# Shaping a minibinder for the copper chaperone PCu(A)C

The target is the copper chaperone PCu(A)C from an unclassified Oleiphilus.

Target sequence: MNFFKIAVMAVLLIAGHARAEISVEGEWVRLLPPMVKTTAAYMTLTSSIDDTLVSASSPQASMVELHLSSMSNGVMSMDHVEEIALLKGQPLKLAPGGYHLMLMGLKASLKEGDTFQLHLQFAKSGELIVNAEVKQ

Starting binder: EEEELREEFRKNYKERVKAIRKVIKKTNVFFGFDEKRLEKVLDAIDEQVWKALFEARDPDEMFIIFLAYARKLEKEEAQ

Co-folded model of the target and the binder:
């Protein structure tokens, strides 16, 4: 193989390694009384590129929705949102009082220390599977 | 002393229930409960669930507990 083919191959590989990467930190699920079949998941997401969280699901729940908590003039609301933007290199916090994953129709009661599997769908990065800790 | 603590707990319980009911009624809930249904859910909450609402770490946890109980009550009424 001549040097021209090797150089072209190396250039393509370098360009091809500019892959999207989503890092996840601090993923957890609220532990609520066992009869309560709705809860929330939180985490911090950081993307190496501009991206969008467009949906989520779990084998442990009937539905997962993207929600935003807000407070305006002493009135609190939790509203479904269609998507959440991730800005390159900027941590996105899903946290109490802000964006979160609402977990509805829990298929089994949760216990402290359980693992909760979440499937996150990103517009550019595709699917990411995370395992969150169930805790108070 | 024990009776005074029990009376203080009962007084604080009723006042906290009233305060939380007021907050929930003011809140725009995604599922859009009408006033009659909202009151029915609030009246159906038992003491164990009220204690969980009192111990909620933040407003989000309070609403999640309330919404989950409202859905549970709705399911039971459909039976």
């Amino acid at each position: 193989m001549n040097f021209f083919k090797i150089a072209v191959m190396a250039v393509l590989l370098i360009a091809g390694h500019a892959r999207a990467e989503i890092s996840v930190e601090g993923e957890w699920v609220r532990l609520l009384p066992p009869m309560v079949k709705t809860t929330a998941a939180y985490m911090t997401l950081t993307s190496s590129i501009d991206d969008t969280l467009v949906s989520a699901s779990s084998p442990q729940a009937s539905m997962v929705e993207l929600h935003l908590s807000s407070m305006s003039n002493g009135v609190m609301s939790m509203d479904h949102v269609e998507e959440i933007a991730l800005l390159k290199g900027q941590p996105l916090k899903l946290a109490p009082g802000g964006y979160h994953l609402m977990l509805m129709g829990l298929k089994a009661s949760l216990k402290e220390g359980d693992t909760f599997q979440l499937h996150l769908q990103f517009a550019k990065s595709g699917e990411l599977i995370v395992n969150a800790e169930v805790k108070q | 002393e024990e009776e005074e603590l029990r009376e203080e707990f009962r007084k604080n319980y009723k006042e906290r229930v009233k305060a939380i009911r007021k907050v929930i009624k003011k809140t725009n809930v995604f599922f859009g409960f009408d006033e009659k249904r909202l009151e029915k859910v609030l009246d159906a909450i038992d003491e164990q669930v009220w204690k969980a609402l009192f111990e909620a770490r933040d407003p989000d946890e309070m609403f999640i507990i309330f919404l989950a109980y409202a859905r549970k009550l709705e399911k039971e009424e459909a039976q």

All structures and binding effects here are computed predictions, and none is an experimental finding.

## Around the target's M76 and R30

Do T27A and N28E improve on the starting binder? No, predicted binding falls. In the binder's first helix, T27 rests against the target's M76, and N28 forms a backbone-to-backbone hydrogen bond with it. Neither replacement keeps a steady contact. Since that bond needs no particular side chain, its loss suggests a local shift.

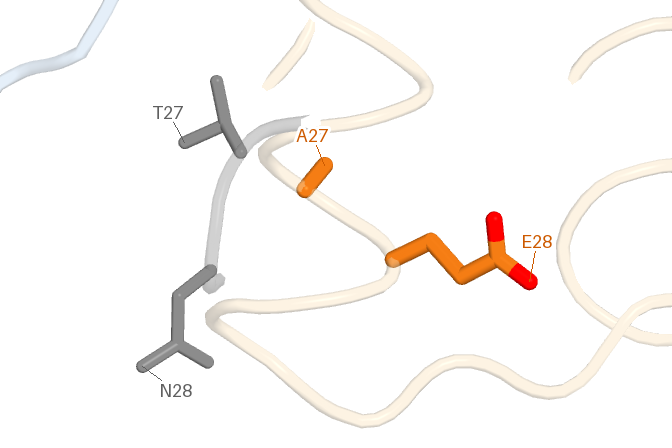
T27A and N28E, in the close-up colours of gray for old side chains, orange for new and blue for the target, which here is too distant to be drawn. Here and below, any dashes link polar atoms that lie close in one sampled model; some don't hold up in repeat predictions, and the text doesn't count them.

How do D60F and K72F, in helix 4, change binding? They are predicted to erode it severely, leaving no reliable placement for the binder. D60 hydrogen-bonds to the target's S69 and G97 backbone, which a phenyl ring cannot do. That is a plausible cause, although K72, with no steady contact, changes too.

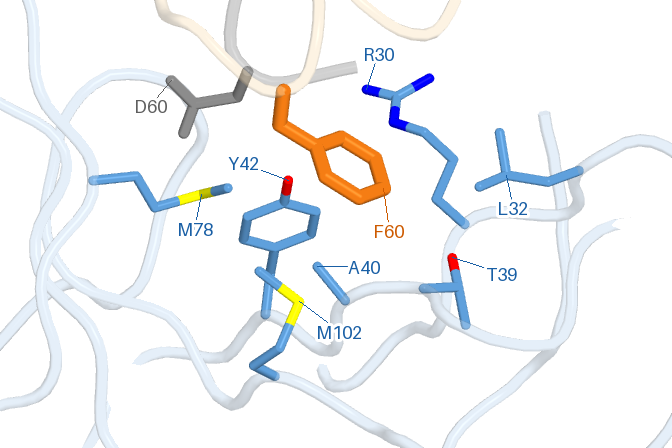
D60F beside the target's T39, A40, Y42, M78 and M102.

Do K26E and R57I reduce binding? Yes, the prediction is weaker. K26 grazes the target's V75, while the loop residue R57 lies along Q136 and hydrogen-bonds to its backbone, despite the like charge of the target's R30 nearby. These contacts vanish and both positions lose positive charge, so the cause remains open.

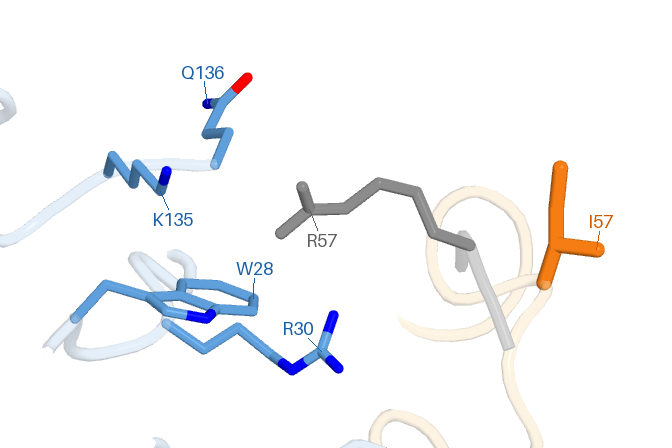
R57I near the target's W28, R30, K135 and Q136.

Are F30Q, D60H, F63I and I65F together an improvement? No, they are a predicted step backward, with an uncertain pose. The binder's F30 has no steady contact, but D60 supplies hydrogen bonds, F63 leans on the target's M76 and M78, and I65 meets L32. Reshaping so much of helix 4 may spoil its fit.

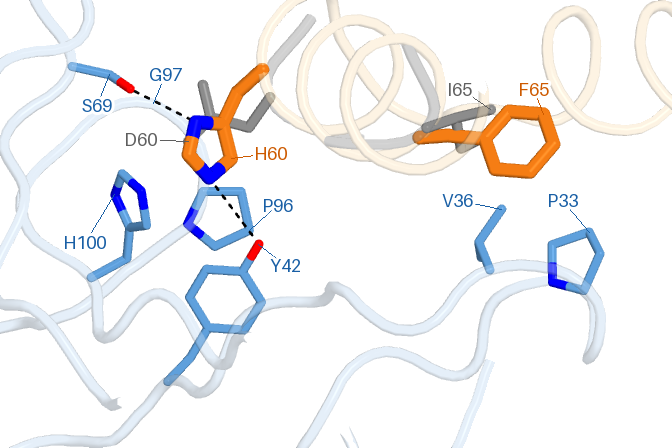
D60H and I65F with the target's P33, V36, S69, P96 and G97.

What do T27Q and I65R do to binding? Modelled binding drops sharply, and no dependable pose emerges. T27 originally touches the target's M76, and I65 its L32. Placing a charged arginine against a leucine could be costly, though the pair is not tested separately.

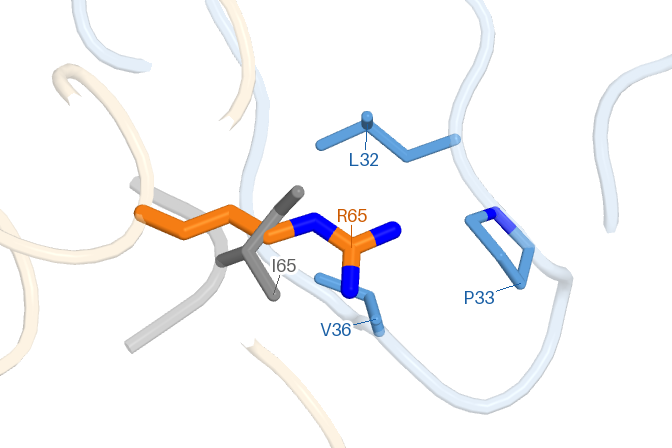
I65R near the target's L32, P33 and V36.

Do F30S and P59M weaken binding? No, they are predicted to strengthen it, and both carry forward in a new running best. In helix 4, P59 touches the target's M76, whereas M59 reaches M71 as well. A flexible, nonpolar side chain plausibly suits these methionines. In helix 1, S30 now brushes the target's D79, while elsewhere I65 leaves L32. Either substitution could account for the gain.

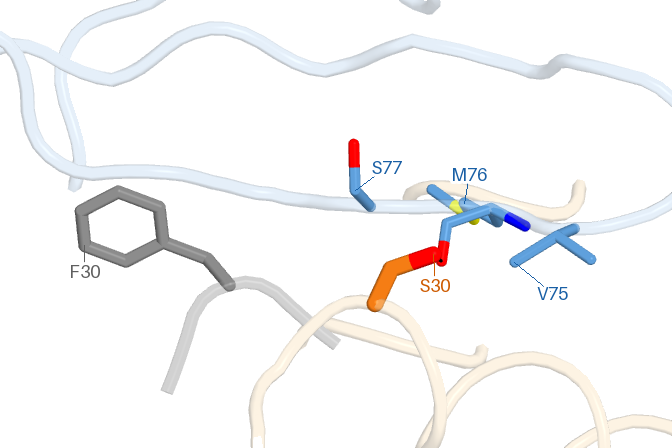
F30S beside the target's V75, M76 and S77.

## Helix 4 and the target's M35 to T39

Do D60M, E61F, F63H and A68I improve on the running best? No, the prediction is far worse, and the binder's position becomes unclear. The substitutions remove D60's hydrogen-bonding group and E61's salt bridge partnership with the target's R30. They also make F63's methionine-facing site more polar and add bulk where A68 meets the target's T38. Any of these could hurt.

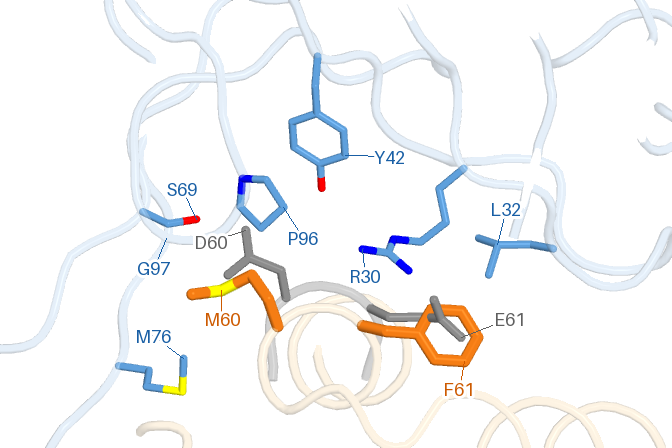
D60M and E61F among the target's R30, L32, Y42, S69 and G97.

How do K26H and I64F affect binding? They cut it heavily in the model. I64 nestles among the target's T38, T39, M78 and M102. F64 gives up T38 and reaches L32 and A40, and H26 sits more firmly on V75 than K26 does. The binder's E61 and A68 also gain contact, with R30 and V36, but its R71 loses M104. The ring may be too bulky to let the helix seat properly, so extra contact need not mean a better fit.

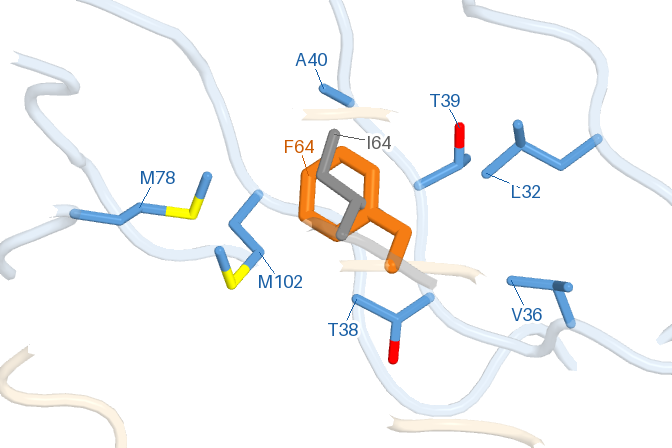
I64F among the target's L32, T38, T39, A40, M78 and M102.

Do Q48E, L67K, A68D and Y69H reduce binding? No, predicted binding rises, and all of them join the running best. Where A68 only touches the target's T38, D68 lies along V36, K37 and T38, hydrogen-bonding to the K37 and T38 backbone and to T38's side chain. A carboxylate suits such hydrogen-bond donors, making D68 a likely, though unisolated, contributor.

E48 keeps Q48's contact with the target's M35, K67 makes only light contact, as L67 does, and position 69 stays clear. The binder's K72 also gains a hydrogen bond to the M35 backbone.

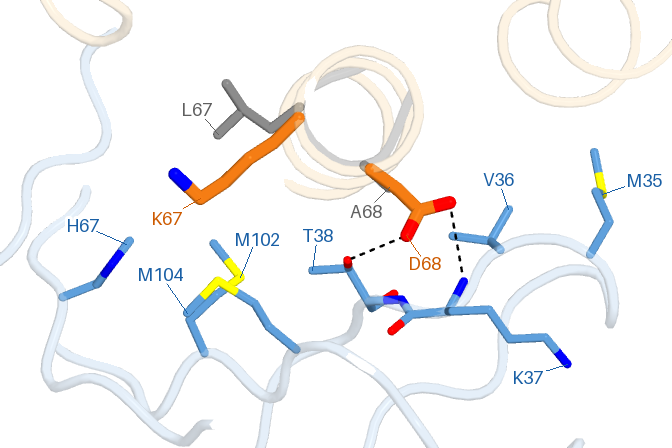
A68D and L67K with the target's V36, K37, T38, H67, M102 and M104.

Are S30M, F63L, D68Q and R71L better than the running best? No, they are a large predicted setback. Q68 keeps the contacts of D68, and L63 still touches the target's M78. However, M30 lacks the hydrogen bond that S30 by now makes to the M78 backbone, L71 loses R71's contact with M104, and K72 lets go of M35. These losses may matter, as may the missing charge at 68.

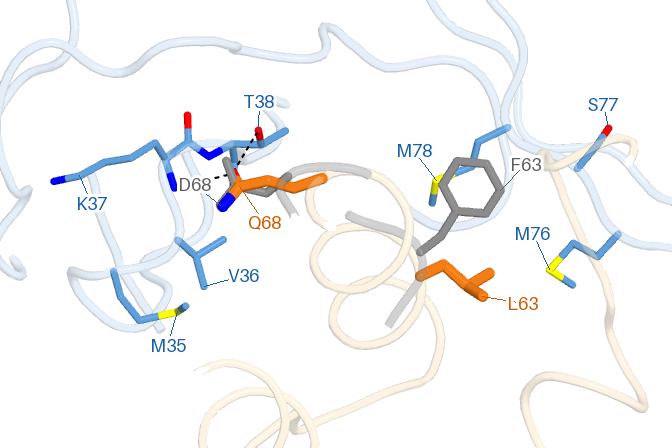
D68Q and F63L near the target's K37, T38, M76 and M78.

What happens to binding with D68R and K72F? It is predicted to fall steeply. R68 only skims the target's M35, K37 and T38, without D68's hydrogen bonds, and F72 cannot bond to the M35 backbone as K72 does. The binder's S30 bond to M78 and R71 contact with M104 also go. Arginine probably fits poorly where the target offers hydrogen-bond donors.

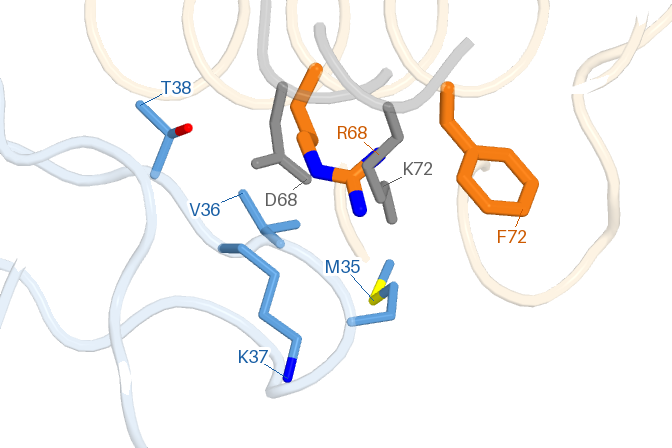
D68R and K72F beside the target's M35, V36, K37 and T38.

## From the flanking residues to the central patch

Do E4R and R57K lower binding? No, predicted binding holds, and the running best stays. Position 4 is clear of the target either way. R57 now hydrogen-bonds to the target's L31 backbone and lies against Q136, whereas K57 merely grazes Q136. Those contacts therefore seem dispensable, at least while the positive charge remains.

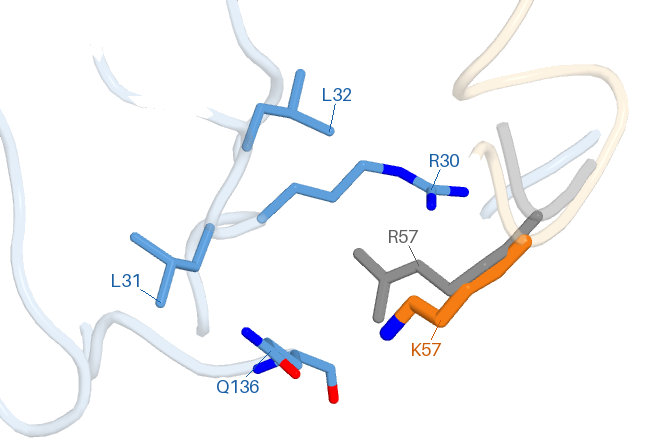
R57K near the target's R30, L31, L32 and Q136.

Do V49T and D68E make a better binder? No, the model finds it much worse. T49, in helix 3, loses V49's faint contact with the target's M35. E68 keeps the charge and its bonds to the K37 backbone and T38 side chain, but loses the T38 backbone. The binder's R71 and K72 also release M104 and M35. Glutamate's extra carbon may push this end of helix 4 out of place.

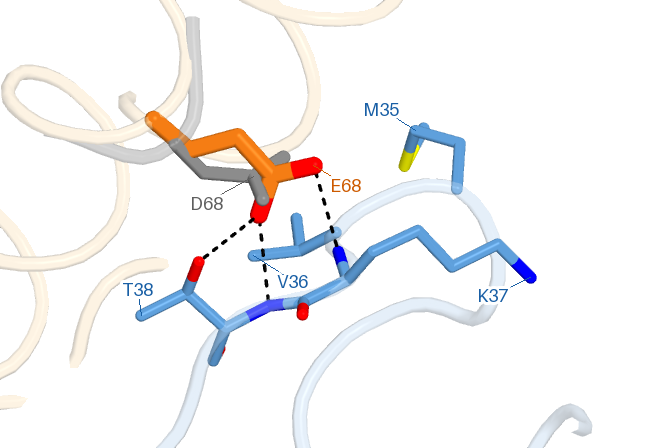
D68E alongside the target's M35, V36, K37 and T38.

How do E61R, I64A, I65P and R71E alter binding? Computed binding collapses, with no trustworthy pose. E61's salt bridge with the target's R30 gives way to a like-charge pairing, and alanine cannot fill I64's space among L32, T38, T39 and M102. Proline may distort the helix where I65 meets V36, and the charge beside M104 is reversed. Their separate costs are unknown.

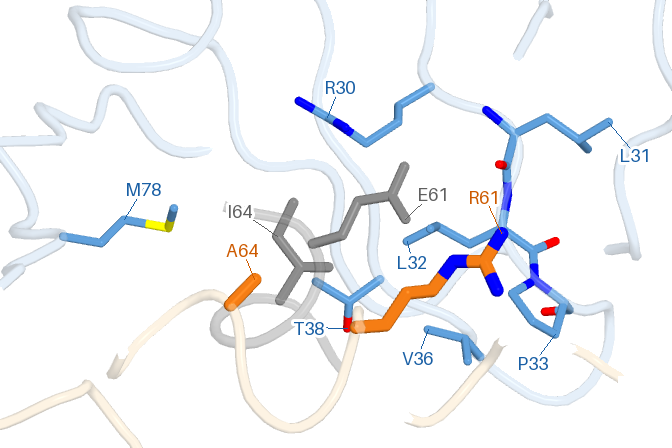
I64A and E61R laid onto the earlier pose, near the target's R30, L32, T38 and M78.

Do E48L and E61P reduce binding? Yes, greatly in the prediction, and the pose is unresolved. E48 touches the target's M35, which leucine could plausibly do too. E61P is the stronger suspect, since proline cannot pair with the target's R30 or replace E61's reach toward L32.

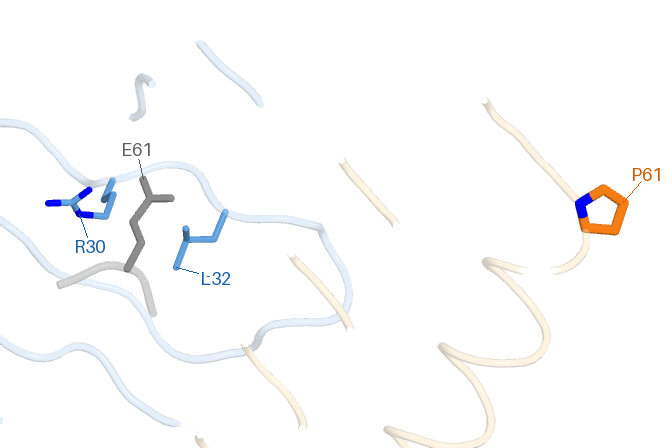
E61P laid onto the earlier pose, beside the target's R30 and L32.

Are E3L and T27G an improvement? Yes, predicted binding improves, and both are kept. Position 3 stays away from the target. T27 rests on the target's M76, while G27 only brushes V75 and M76, and the binder's K67 gains contact with M78. Removing a side chain may let the binder settle differently, but the contacts do not fully explain the gain.

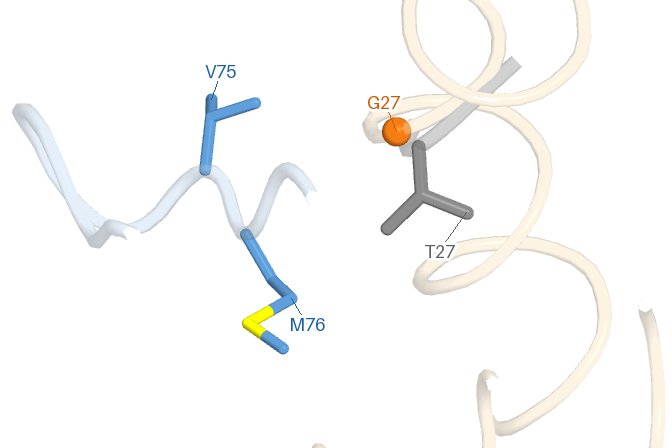
T27G next to the target's V75 and M76.

## What this target asks of a binder

The best design overall carries E3L, T27G, F30S, Q48E, P59M, L67K, A68D and Y69H. It is predicted to bind far better than the starting binder, with a confidently modelled interface.

Final binder: EELELREEFRKNYKERVKAIRKVIKKGNVSFGFDEKRLEKVLDAIDEEVWKALFEARDMDEMFIIFKDHARKLEKEEAQ

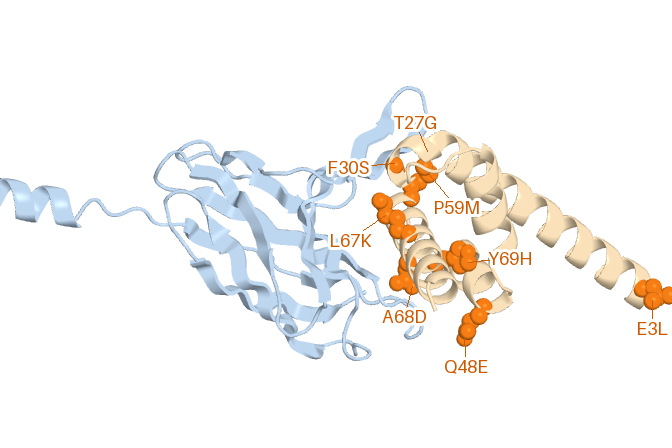
The final complex, with the target pale blue, the binder pale orange and side chains that differ from the start as orange spheres.

The predictions favor an interface carried by helix 4, although every step combines substitutions, so single-position preferences are inferences. Nonpolar M59 and F63 cover the target's methionines, M71, M76 and M78 between them. Medium-sized I64 fits among T38, T39, M78 and M102, and I65 meets V36.

Around this core, the favored side chains are acidic: D58 and E61 for the target's R30, D60 for S69 and the G97 backbone, and the short D68 for K37 and T38. At the edges, the binder's S30 and K67 hydrogen-bond to the M78 backbone, K72 bonds to the M35 backbone, and R71 lies against M104. Position 57 appears to accept either arginine or lysine.

The predictions argue against removing the acids at 60 and 61, enlarging or shrinking I64, putting arginine at 65 or proline at 61 or 65, and replacing D68 with anything longer, even glutamate.